The site on this DUF38 domain-containing protein from Caenorhabditis bovis is largely helical and rich in acidic side chains, interspersed with hydrophobic and basic ones. An antibody Fv must cover this mixed surface while compensating for the water it strips from charged groups.

Target sequence: MCFRVIHIFECSTVFNQVNDHLDTVLGFTDILREVYSYEELRIPIEMLETAEEFLDSCLDETNRYIFFMKLLNAERLVYGVEKIYHDTYEIEEPVFI

Starting Fv: VH: EVQLVESGGGLVQPGGSLRLSCAASGFIFSNYDMSWVRQAPGKGLEWVSVIDPDDSTYYADSVKGRFTISRHNSKNTLYLQMNSLRAEDTAVYYCARYYPKGLVWGQGTTVTVSS VL: DIVMTQSPSFLSASVGDRVTITCRASQGSLRSHAWYQQKPGKAPKLLIYAGGKLQSGVPSRFSGSGSGTEFTLTISSLQPEDFATYYCQQDKKSSRVTFGQGTKLEIK

Predicted starting complex, target first:
């Protein structure tokens, strides 16, 4: 992850990977929203909204430590949702980056 | 197929009231944020109000205190109660499903506030 | 209070031209941008959502791109049916309520 990388290009690559992971899990949510109620999906939906806020806040973050912590927090949320979807709704096994 | 059909527009005098309705079909209505967006003649798009699945409501400053958004999930119907209407409220009012990123629109209903 | 500034307000172009419309937001977003096309007397139509995804049924000559606070709509080869007014929107949950002022695209 970015904590073990000091080159700016490599941090940008991990950022893009987390962003792509969020996009994938948002796609699963869109499928589930046509089958399950909002009450069943509320917690996962709120977790993904929080992850998106972390990623958006990275866009103008200049402190590398804070940037990495925001990125890590976003990935933990996305992975948590993907695992909920796998365990509860039979969506594919979570992929942790 | 997602369908949104607005109704309830018409001519009303300043200070009057109207209630707009939007009949929705083709999706699980209760799972989505729903919105009203208006467009005055010859003008751009202006957001009016949003209601989310937990019935929290949000309003543009220009309508706050005068308009009330509501929904009836078992009837798949969105409402906009418009009170204390003013000439500047004259517009086409669109019902829109707030797709998580982007809006899917109805065809609109016209409200004219004139003496 | 998100402010969306769209430019240009008017664009005159010929069939076959590549055109670009720019929208700037006061707050950045990766995927909370949308573009709409509106023809006279019709409801707006979603073209681009989620920071660049093409809505079903929209021709591939339309594309959206951008990062942070600046987003663009590009039409790679303008067709006669593309003359319309275009609106951008940021639909981020915390600021979901802002449209650009519009760009009227006319035939030269």

All structures and binding outcomes here are computed, with no affinity measurements behind them. Numbering is sequential along each chain. Binder residues are marked VH or VL; unmarked residues belong to the target. The starting Fv is the first lead.

## Variant 1

With isoleucine in place of VH Pro100 and tyrosine in place of VL Leu30, we would expect weaker binding than the current lead's. VL Leu30 packs against Phe15, Leu55 and Leu59, its backbone hydrogen-bonding to Asp56, while VH Pro100 only grazes Asp30 and Arg33. The variant has no reliable pose, and either edit could be responsible.

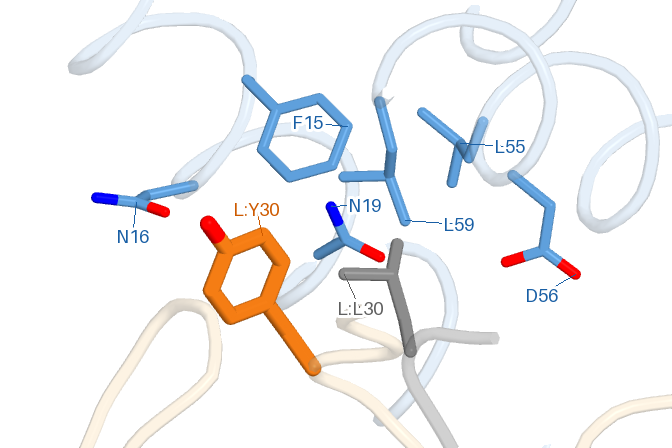
Tyrosine in place of VL Leu30 near Phe15, Leu55 and Leu59, with the old side chain gray, the new orange and target residues blue. Only one of the repeated predictions is pictured each time, with dashes for its possible hydrogen bonds; the text goes by what most predictions agree on, which may be fewer bonds.

## Variant 2

Histidine in place of VH Lys101 gives tighter predicted binding than the current lead. In CDR-H3, a salt bridge to Glu52 becomes a hydrogen bond. VL Ser94 gains a hydrogen bond to Glu49, while VL Lys93 loses Glu49 and VL Arg31 loses the Asn19 backbone. These exchanges do not readily explain the gain. The edit is carried forward.

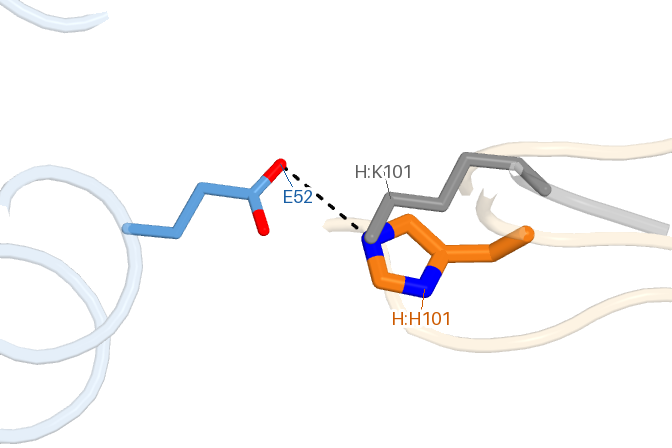
Histidine in place of VH Lys101, beside Glu52.

## Variant 3

Glutamate in place of VH Asp54, with aspartate in place of VH Tyr58, probably makes a better binder, by prediction. VH Asp54 scarcely reaches Tyr38; the longer glutamate packs against it and forms a salt bridge with Arg42, despite nearby Glu46. VH position 58 makes no lasting contact either way. VL Arg31 regains the Asn19 backbone, and VL Lys93 replaces VL Ser94 at Glu49. Added reach in CDR-H2 is a plausible, unisolated cause. Both edits are kept.

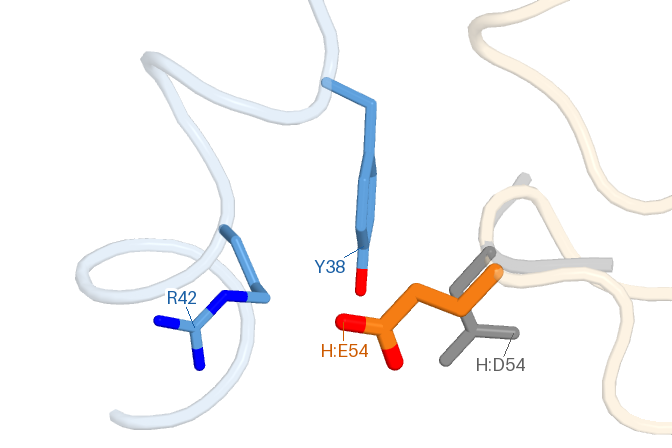
Glutamate in place of VH Asp54, with Tyr38 and Arg42.

## Variant 4

Should proline be put in place of VH Glu54 and threonine in place of VH Tyr99, recognition is predicted to deteriorate sharply. Proline cannot bridge to Arg42, and threonine is probably too short to reproduce the tyrosine's hydrogen bond to Asp30 and packing against Asp30 and Arg33. No dependable pose emerges.

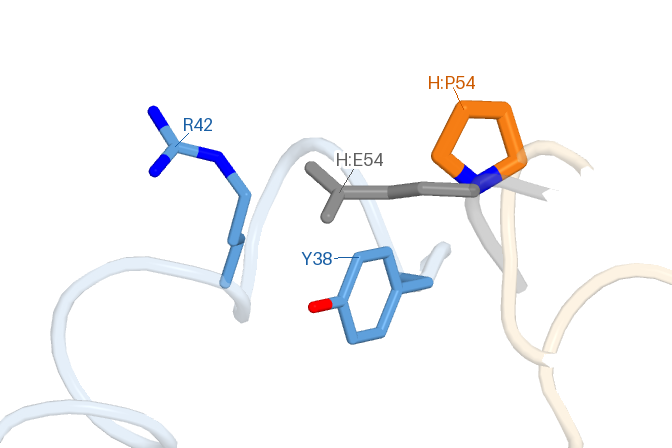
Proline in place of VH Glu54, overlaid on the earlier pose, with Tyr38 and Arg42.

## Variant 5

For tyrosine in place of VL Gly28, we would expect much weaker binding than the current lead's. The glycine only brushes Leu59, and the variant cannot be placed confidently. CDR-L1 may lack room for a ring here, or may need glycine's backbone freedom.

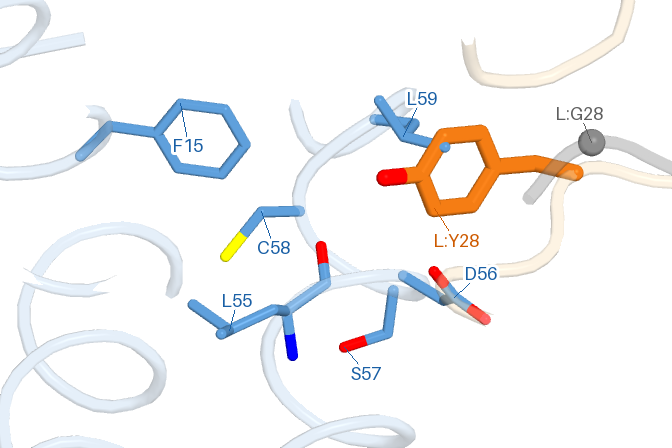
Tyrosine in place of VL Gly28, overlaid on the earlier pose, near Leu55, Asp56 and Leu59.

## Variant 6

Aspartate in place of VL Ser29, with glutamate in place of VL Lys93, binds far more weakly than the current lead in the model. The serine lightly touches Asp56 and Leu59, and the lysine pairs with Glu49. The pose changes, and neither new residue holds a contact. Repulsion from these target carboxylates is a likely explanation.

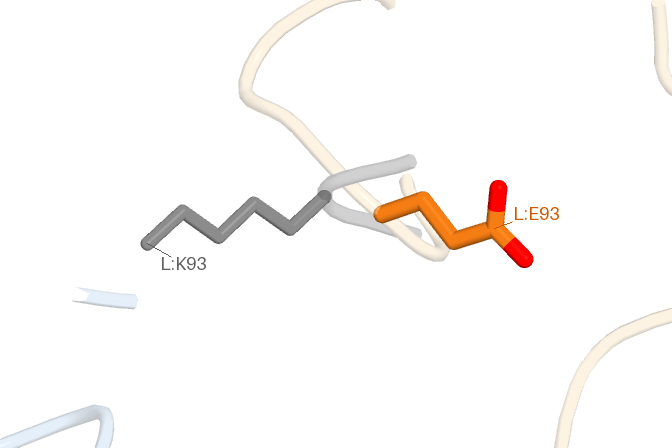
Glutamate in place of VL Lys93, with the old binder overlaid on the new pose and no target residue close enough to draw.

## Variant 7

Phenylalanine in place of both VH Tyr32 and VL Arg31 makes what is predicted to be a much poorer binder. VH Tyr32 packs on Arg33 and hydrogen-bonds to Glu34. VL Arg31 hydrogen-bonds to Asn19, pairs with Asp23 and lies against Leu22 and Glu52. Phenylalanine offers neither hydrogen-bonding groups nor charge, which may be why no convincing pose remains.

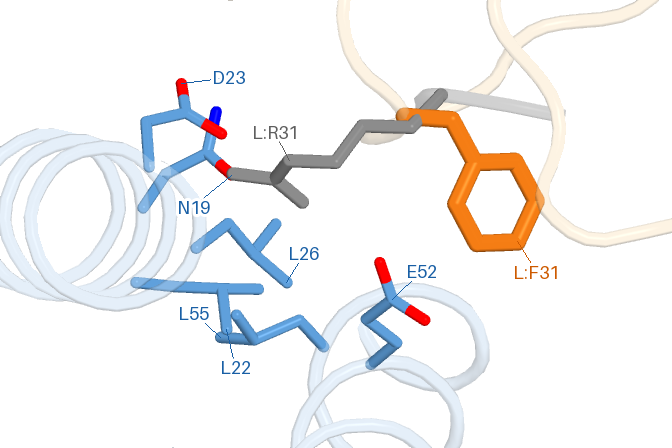
Phenylalanine in place of VL Arg31, among Asn19, Leu22, Asp23 and Glu52.

## Variant 8

With valine in place of VH Asn31 and phenylalanine in place of VH Pro53, modelled recognition deteriorates greatly. VH Asn31 hydrogen-bonds to the backbone of Arg33, Tyr36 and Tyr38, and VH Pro53 rests on Tyr38. The Fv relocates, with valine against Ser12 and Phe67, and phenylalanine against Ser12 and Asn16. Losing the amide or crowding Tyr38 could each disfavor the original pose.

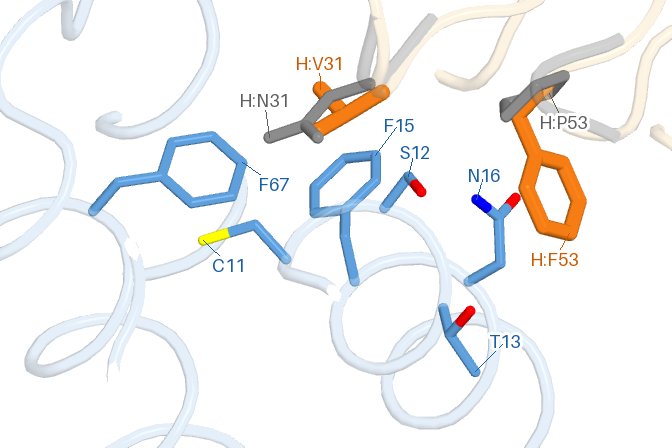
Valine in place of VH Asn31 and phenylalanine in place of VH Pro53, with the old binder overlaid on the new pose, near Ser12, Asn16 and Phe67.

## Variant 9

For aspartate in place of VH Asn31 and arginine in place of VL Ser29, expected binding is far below the current lead's. No trustworthy pose is found. Aspartate keeps asparagine's shape but cannot donate hydrogen bonds to backbone carbonyls, while arginine may be too bulky beside Asp56 and Leu59.

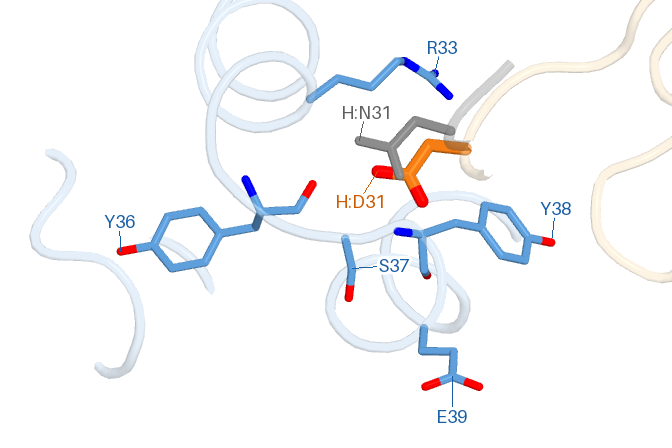
Aspartate in place of VH Asn31, overlaid on the earlier pose, with Arg33, Tyr36 and Tyr38.

## Variant 10

Threonine in place of VH Tyr99, with glutamine in place of VL Leu30, is computed to bind more weakly than the current lead. In an altered pose, threonine meets Leu59, whereas the tyrosine engaged Asp30 and Arg33. Glutamine finds no stable partner, and its polar amide plausibly suits the Phe15, Leu55 and Leu59 patch less well than leucine.

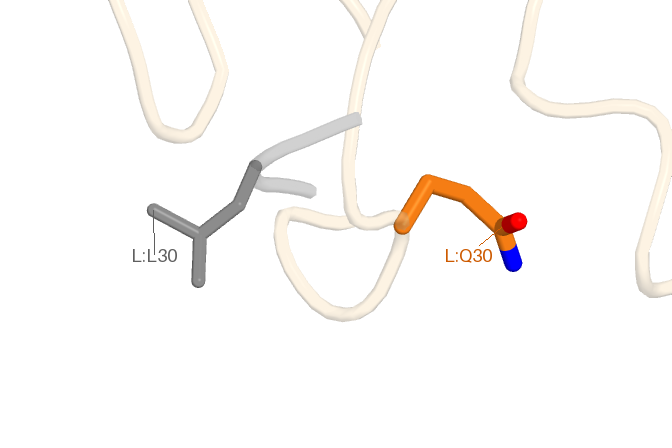
Glutamine in place of VL Leu30, with the old binder overlaid on the new pose and no target residue within drawing range.

## Variant 11

Histidine in place of VH Tyr32, with phenylalanine in place of VL Leu30, is predicted to be roughly neutral. Histidine preserves the contacts with Arg33 and Glu34. Phenylalanine keeps leucine's contacts and adds packing on Phe9 and Asp56. VH Ile28 and VH Arg97 gain polar contacts with Glu34, and VL Ser29 with Asp56, but VL Lys93 loses its Glu49 salt bridge. Both edits appear to conserve the relevant chemistry; neither is adopted.

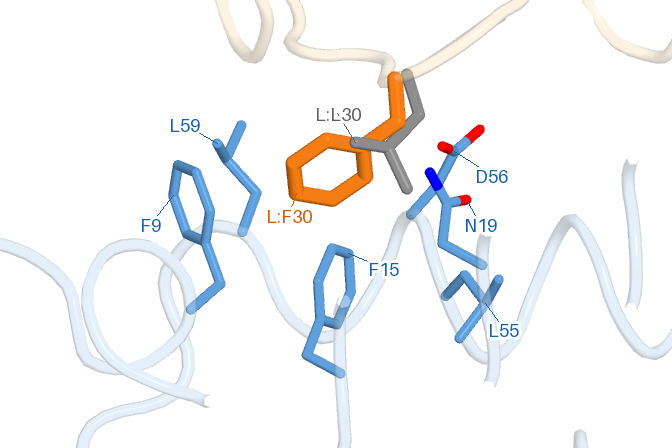
Phenylalanine in place of VL Leu30, with Phe9, Phe15, Leu55 and Leu59.

## Variant 12

Should histidine be put in place of VL Arg31 and tyrosine in place of VL Lys93, recognition is expected to fall steeply. The pose becomes uncertain. Removing the cations that pair with Asp23 and Glu49 probably leaves this acidic surface poorly complemented.

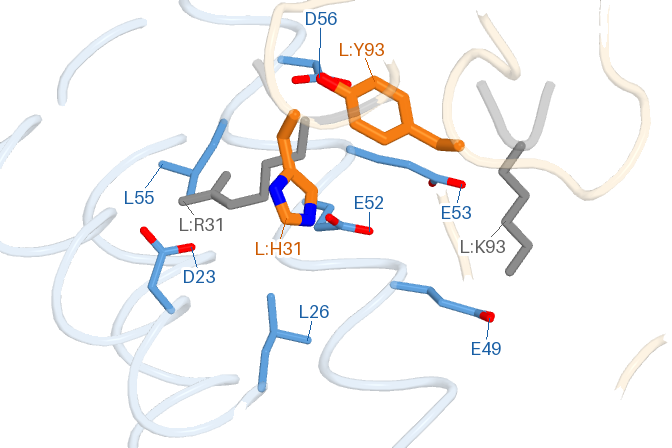
Histidine in place of VL Arg31 and tyrosine in place of VL Lys93, overlaid on the earlier pose, near Asp23, Glu49 and Glu52.

## Variant 13

With proline in place of VL Leu30 and threonine in place of VL Arg31, we would expect binding far weaker than the current lead's. No reliable pose results. Proline lacks a backbone NH, possibly costing the Asp56 hydrogen bond, and threonine lacks the reach and charge that arginine brings to Asn19 and Asp23.

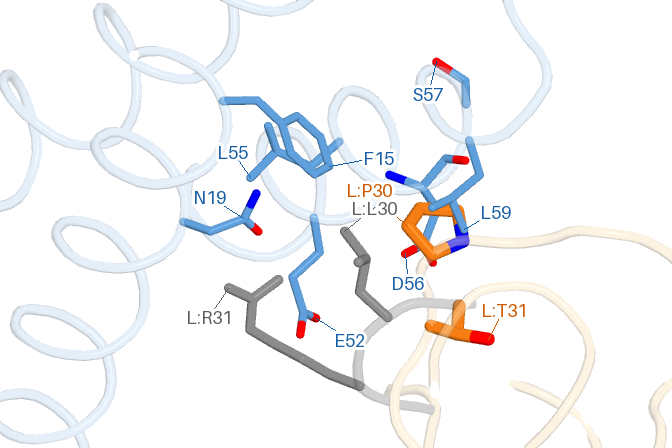
Proline in place of VL Leu30 and threonine in place of VL Arg31, overlaid on the earlier pose, near Phe15, Asn19 and Asp56.

## Variant 14

Arginine in place of VH Pro100, with glutamate in place of VL Gln55, binds more tightly than the current lead in the model. The proline has no persistent contact, whereas arginine packs on Leu26 and Asp30 and forms a salt bridge with the latter. VL position 55 stays out of contact. VL Ser29 gains a hydrogen bond to Asp56, and VL Lys93 a salt bridge to Glu53. Arginine is the likelier contributor, though untested alone. Both edits are kept.

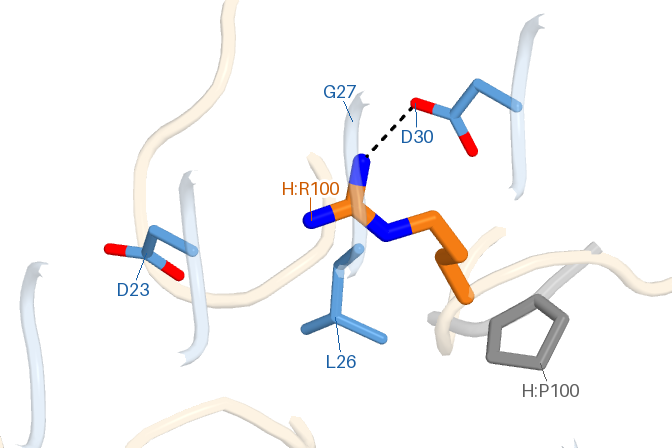
Arginine in place of VH Pro100, beside Leu26 and Asp30.

## Variant 15

Alanine in place of VH Gly102, with aspartate in place of VL Lys92, yields a far worse predicted binder. The pose changes, yet neither position holds a contact before or after, so direct contacts offer no explanation. VL Lys92 pairs with Asp56 in the starting design, suggesting that an acid here may be repelled; alanine could also distort CDR-H3.

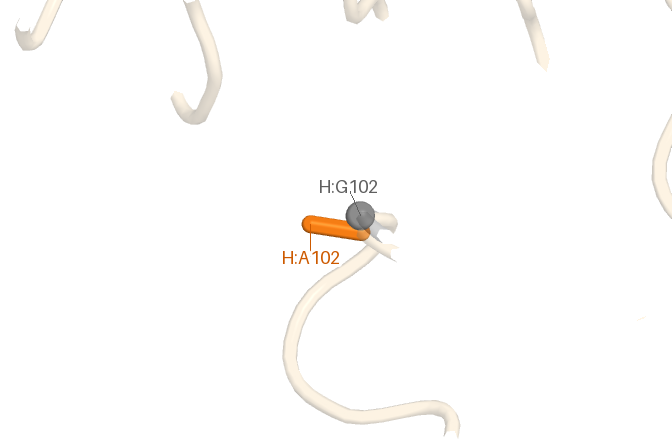
Alanine in place of VH Gly102, with the old binder overlaid on the new pose and no target residue near enough to show.

## Variant 16

With glycine in place of VL Ser32, recognition is predicted to continue essentially unaltered. The serine's marginal contact with Asp56 disappears, apparently at little cost. The edit is not adopted.

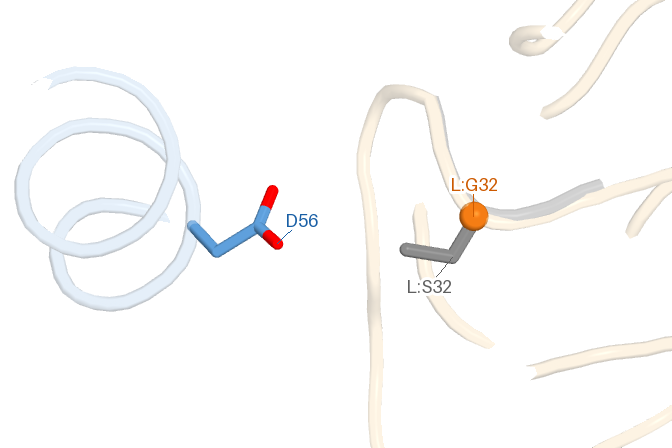
Glycine in place of VL Ser32, near Asp56.

## What the target favors

The best design is variant 14, carrying VH Glu54, VH Asp58, VH Arg100, VH His101 and VL Glu55. It has a confidently modelled interface and much stronger predicted binding than the starting Fv.

Final Fv: VH: EVQLVESGGGLVQPGGSLRLSCAASGFIFSNYDMSWVRQAPGKGLEWVSVIDPEDSTDYADSVKGRFTISRHNSKNTLYLQMNSLRAEDTAVYYCARYYRHGLVWGQGTTVTVSS VL: DIVMTQSPSFLSASVGDRVTITCRASQGSLRSHAWYQQKPGKAPKLLIYAGGKLESGVPSRFSGSGSGTEFTLTISSLQPEDFATYYCQQDKKSSRVTFGQGTKLEIK

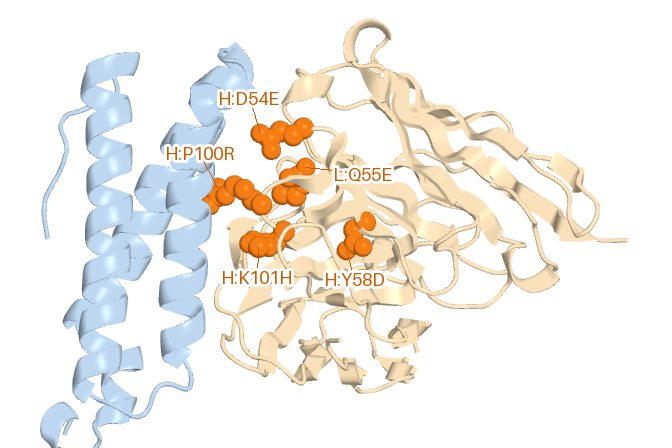
The final complex, with the target pale blue, the binder pale orange and side chains that differ from the start as orange spheres.

The predictions favor long cations facing the target's acids: VL Arg31 at Asp23, VL Lys93 at Glu49 and Glu53, and VH Arg100 at Asp30. At Glu52, however, VH His101 is preferred to lysine. They also favor a nonpolar residue, leucine or phenylalanine, at VL position 30 against Phe15, Leu55 and Leu59, and a hydrogen-bonding ring at VH Tyr99 against Asp30 and Arg33. Around Tyr38, they favor the VH Asn31 amide for backbone bonds, compact VH Pro53, and VH Glu54 reaching Arg42.

They disfavor bulk at VL Gly28, new acids near Glu49 and Asp56, and loss of VL Arg31 or VH Asn31. Most edits come in pairs, so individual preferences remain inferences.